Designing a minibinder against a bacterial RNA-binding S4 domain-containing protein

The target was a bacterial RNA-binding S4 domain-containing protein: MTQPDGTPVRIDVWVWAVRLFKTRGAAADAVRAGHVKLNGASVKPATQVVPGDTVRIWKDHREMTLEVLATVRKRVGAPVARRCYADHSPPPPPKEVLASMPVRDRGAGRPTKKERRELDRLHGRR

Starting binder: HPGTVDEFLDLNWEEVDRMFSRLLASRGARLSLDEEQDLLDVVDEWMDREFSGPFETPRDFFRFARRAMRIVFRRWANR

All structures and changes in binding described here were computed predictions, and none was checked by experiment.

1. The first design combined D44V in binder helix 2 with S52T in a loop. D44 had formed a salt bridge with target K22, while S52 had no stable contact. Predicted binding was essentially unchanged, so the starting binder remained the incumbent. The pose shifted and V44 only grazed K22, suggesting that this salt bridge was dispensable.

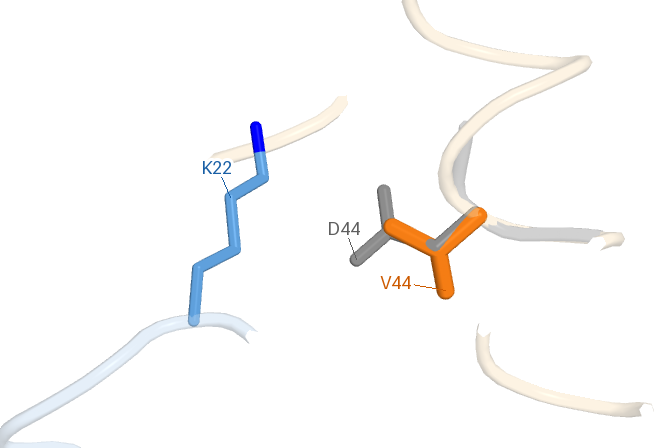
D44V beside target K22, with the old side chain gray, the new one orange and target residues blue. Throughout, dashed lines are the polar contacts of just the one model drawn; the text counts only contacts that most of the models share.

2. L9R replaced a helix 1 leucine that lightly touched target R19. The swap was predicted to be damaging, and no reliable pose emerged. Placing an arginine near R19 may have caused charge repulsion.

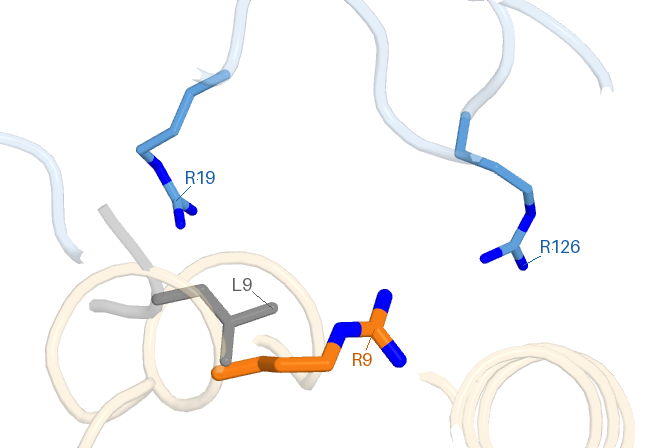
L9R with target R19 and R126.

3. S52T and P54E changed two loop residues, neither in steady contact with the target. Predicted binding improved, and this became the incumbent. Neither new residue engaged the target, but the pose shifted and binder E45 came to rest against target T23. An indirect effect through the loop was plausible, though neither swap was tested alone.

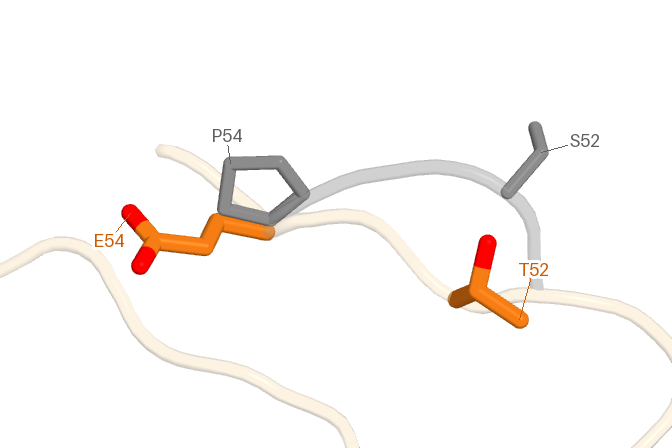
S52T and P54E, with no target residue close enough to draw.

4. L9I altered the leucine that now brushed target R19 and K22. The result was a predicted loss. In a shifted pose, I9 grazed only R19; its β-branched shape may have suited the helix less well.

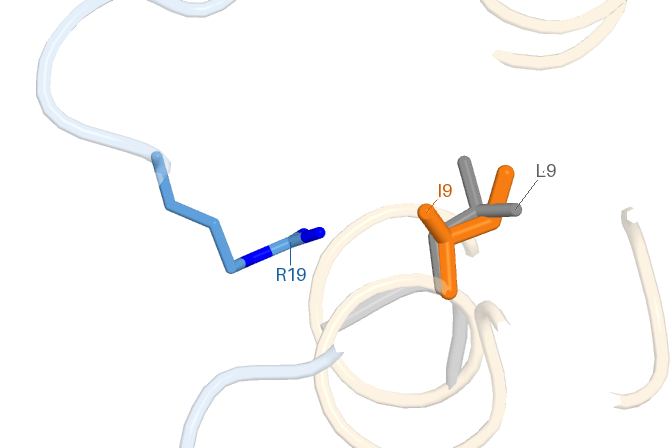
L9I beside target R19.

5. L33K replaced a helix 2 leucine that lay against target K74. Predicted binding was sharply reduced, with no dependable pose. Leucine can pack along a lysine's hydrocarbon stem, whereas another lysine probably repelled its charged tip.

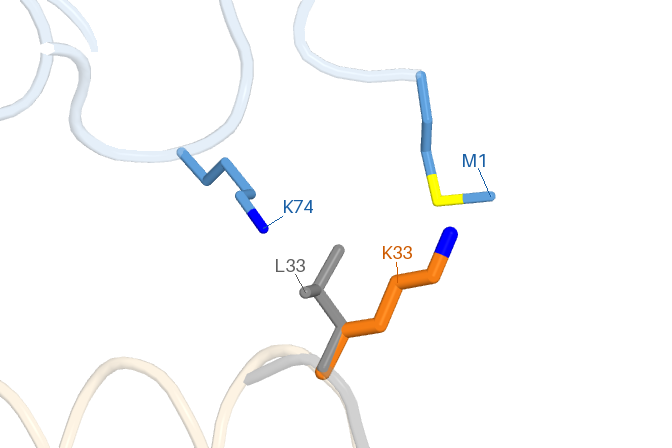
L33K overlaid on the earlier pose, with target M1 and K74.

6. D34E lengthened a helix 2 aspartate that only skimmed target R24 in the incumbent. The swap was predicted to be tolerated but was not kept. E34 made no lasting contact, so that light touch apparently mattered little.

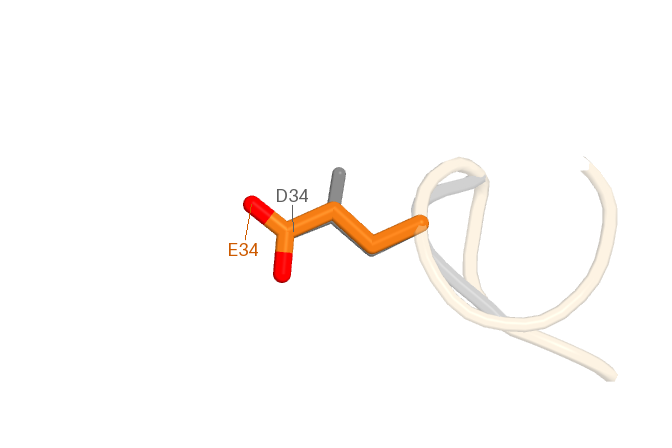
D34E, with no target residue close enough to draw.

7. D10L and D17E came together in helix 1. D10 had packed and formed a salt bridge with target R19, and shared a backbone hydrogen bond with target A78; D17 had paired with target K74. A large predicted loss followed, and the binder could not be placed confidently. Removing the charge facing R19 was a likely cause, but the longer E17 may have contributed.

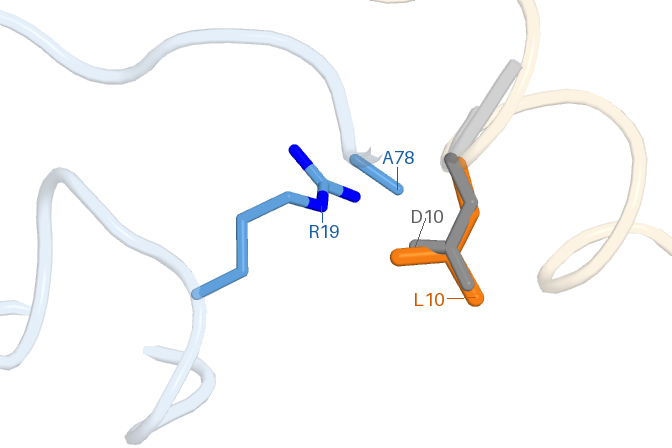
D10L overlaid on the earlier pose, with target R19 and A78.

8. E14W replaced a helix 1 glutamate that hydrogen-bonded to the backbone of target G77. This was expected to hurt badly. No convincing pose remained, perhaps because tryptophan could not accept that bond and was too bulky beside the target loop.

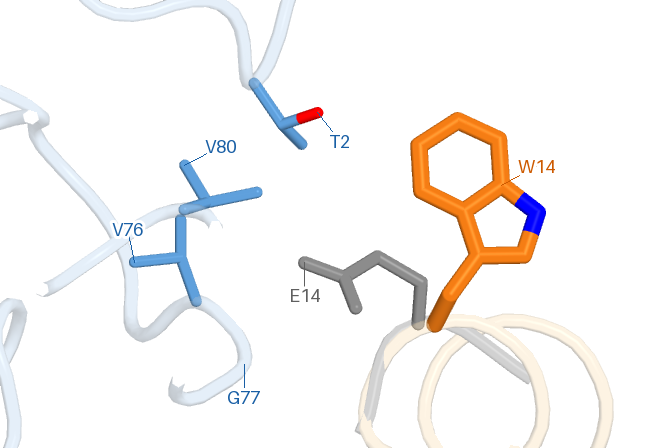
E14W overlaid on the earlier pose, with target T2, V76, G77 and V80.

9. H1Q changed the binder's first residue, which had no stable contact, and L9N changed the leucine grazing target R19 and K22. The pair gave a predicted gain and was carried forward. The pose shifted, Q1 stayed free and N9 just reached R19. A small polar residue may have suited this charged edge, but the contacts did not explain the gain or separate the swaps.

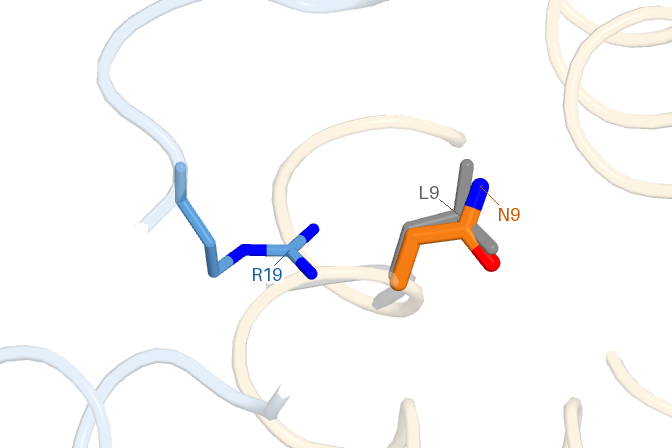
L9N beside target R19.

10. D10L was paired with D34Y. D10 had held its links to target R19 and A78, and D34 now formed a salt bridge with target R24. Predicted binding was greatly reduced, leaving no trustworthy pose. Each swap removed an acid facing an arginine, so either or both could have been responsible.

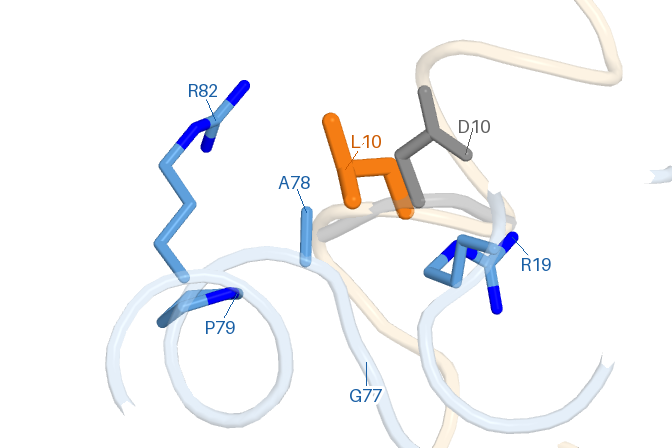
D10L overlaid on the earlier pose, with target R19, A78 and nearby residues.

11. F64I and R67K changed helix 3, where F64 rested on target L122 and R67 formed a salt bridge with target E118, near the target's C-terminus. The pair was predicted to be highly damaging and gave no reliable pose. Hydrophobicity and charge were preserved, so side-chain shape or reach may have mattered.

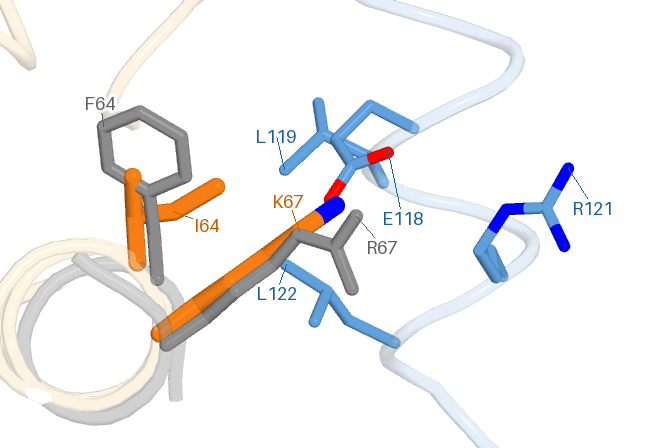
F64I and R67K overlaid on the earlier pose, with target E118, L119, R121 and L122.

12. E50F replaced a helix 2 glutamate that brushed target K114 and E115, and F55N replaced a loop phenylalanine lying against target L119. The predicted loss was large, and the binder's placement became uncertain. Exposing a greasy ring at 50 or removing one at 55 could each have contributed.

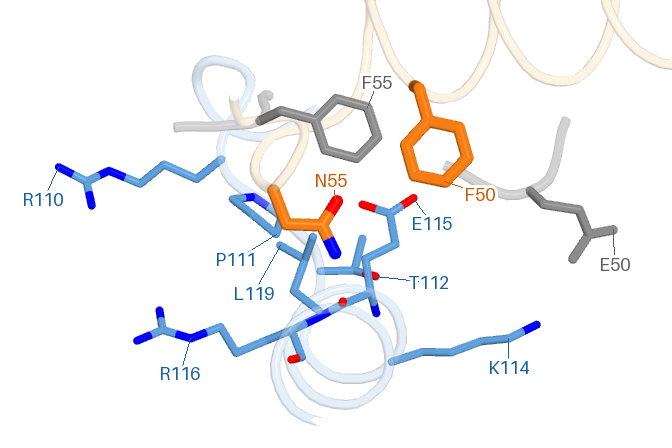
E50F and F55N overlaid on the earlier pose, with target K114, E115, L119 and nearby residues.

13. F51P changed a loop phenylalanine that nestled against target P111, E115 and L119. Predicted binding was reduced. The pose moved and P51 made no steady contact, probably because proline lacked the aromatic ring's reach and constrained the loop.

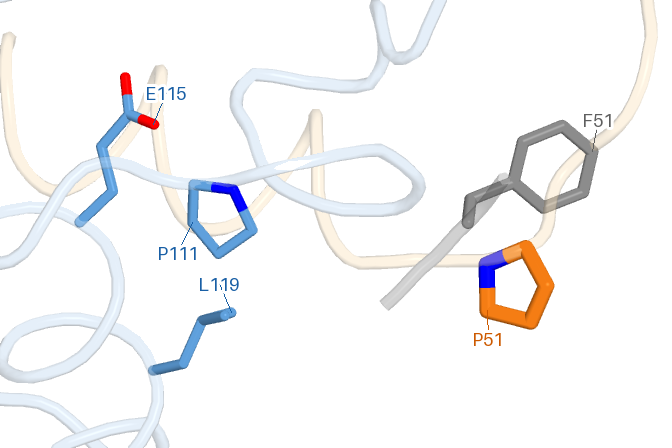
F51P with target P111, E115 and L119.

14. E45Q neutralized the helix 2 glutamate resting against target T23. The swap was expected to hurt severely, and no dependable pose was found. Less attraction to the basic surface around target K22 was conceivable, but the contact with T23 did not explain so large an effect.

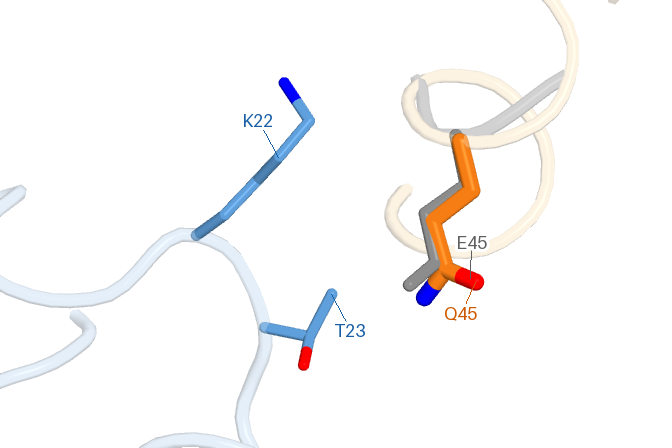
E45Q overlaid on the earlier pose, with target K22 and T23.

15. D44T replaced the helix 2 aspartate that paired with target K22. It was predicted to be advantageous and joined the incumbent. T44 had no stable target contact, so contacts did not account for the gain. As with valine in design 1, the bridge seemed expendable, and a small polar residue may have been a better fit.

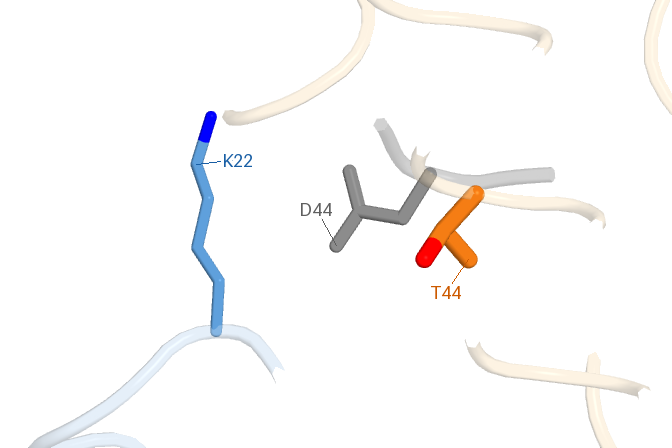
D44T beside target K22.

16. E14D shortened the glutamate bonded to the backbone of target G77, while E56L changed a loop residue with no steady contact. Predicted binding fell steeply. D14 only grazed G77, and binder T52 lost a hydrogen bond it had acquired with target E115. Aspartate was probably too short to keep the G77 bond, although E56L could have disturbed the loop.

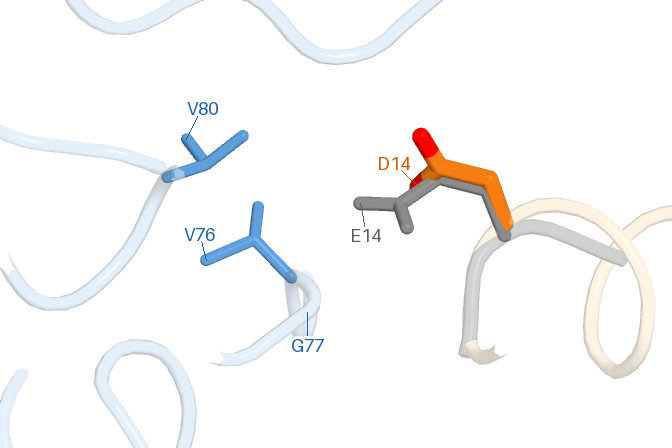
E14D with target V76, G77 and V80.

17. F51I replaced the loop phenylalanine, which by then leaned on target L119. A large predicted loss resulted. The pose shifted, I51 made no stable contact, and binder T52 and F55 lost their holds on target E115 and L119, respectively. Together with the proline swap, this suggested that the ring helped organize the loop.

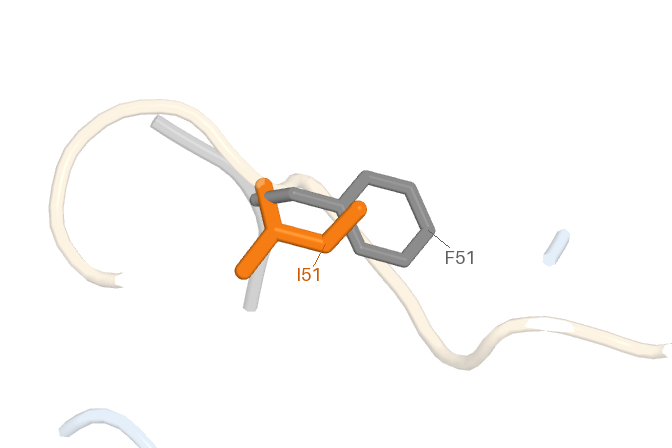
F51I, with no target residue close enough to draw.

18. E45Q was tried again, now next to T44, with E45 still lying against target T23. Predicted binding was greatly improved, and the swap was kept. Q45 retained the T23 contact. Binder L33 gained packing against target R73, binder D34 a backbone hydrogen bond with target R24, and binder Q37 a hydrogen bond to the backbone of target R75, while binder T52 lost its bond to target E115. Only D44T distinguished this sequence from design 14, so the effect of glutamine apparently depended on its neighbor, perhaps through how helix 2 was seated.

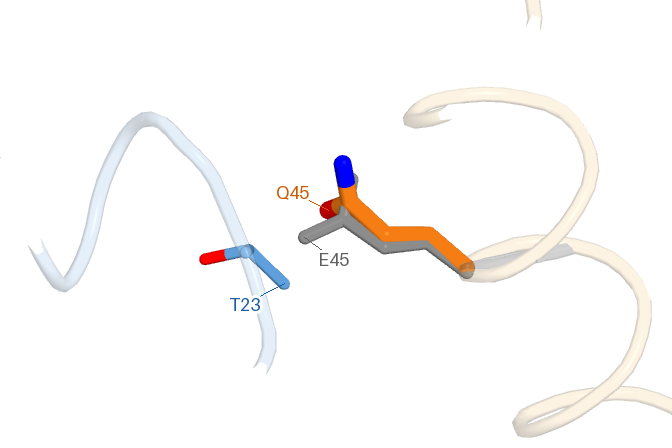
E45Q beside target T23.

Design 18 was the best overall, with predicted binding far above that of the start. It carried H1Q, L9N, D44T, E45Q, S52T and P54E: QPGTVDEFNDLNWEEVDRMFSRLLASRGARLSLDEEQDLLDVVTQWMDREFTGEFETPRDFFRFARRAMRIVFRRWANR

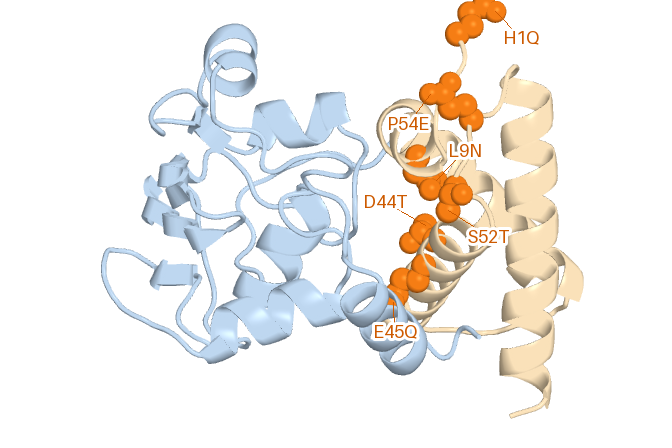
The final complex, with the target pale blue, the binder pale orange and side chains that differ from the start as orange spheres.

The predictions favored an acidic face on binder helices 1 and 2, matched to the target's basic residues. Binder D6 and D48 paired with target K22, D10 with target R19, D17 with target K74, and D34 and D38 with target R24. Binder D41 packed and hydrogen-bonded around target W16 and R24.

They also favored a close fit along the target stretch from R73 to A78. Binder W13 supplied aromatic packing and L33 aliphatic packing, while D10, W13, E14 and Q37 hydrogen-bonded to the target backbone. Binder positions 6, 13, 37, 38, 41 and 48 were never swapped, so their roles rested on modelled contacts alone.

More negative charge was not always preferred: neutral, polar T44 and Q45 did best, with glutamine favored only once threonine was present. Changes to avoid, by these predictions, were a positive charge at binder position 9 or 33, isoleucine at 9, tryptophan at 14 and, on evidence from paired swaps, shortening E14 or removing the acid at 10. Keeping binder F51 was also favored, as was, less certainly, keeping F55, F64 and R67, even though their contacts near the target's C-terminus were absent from the final modelled interface.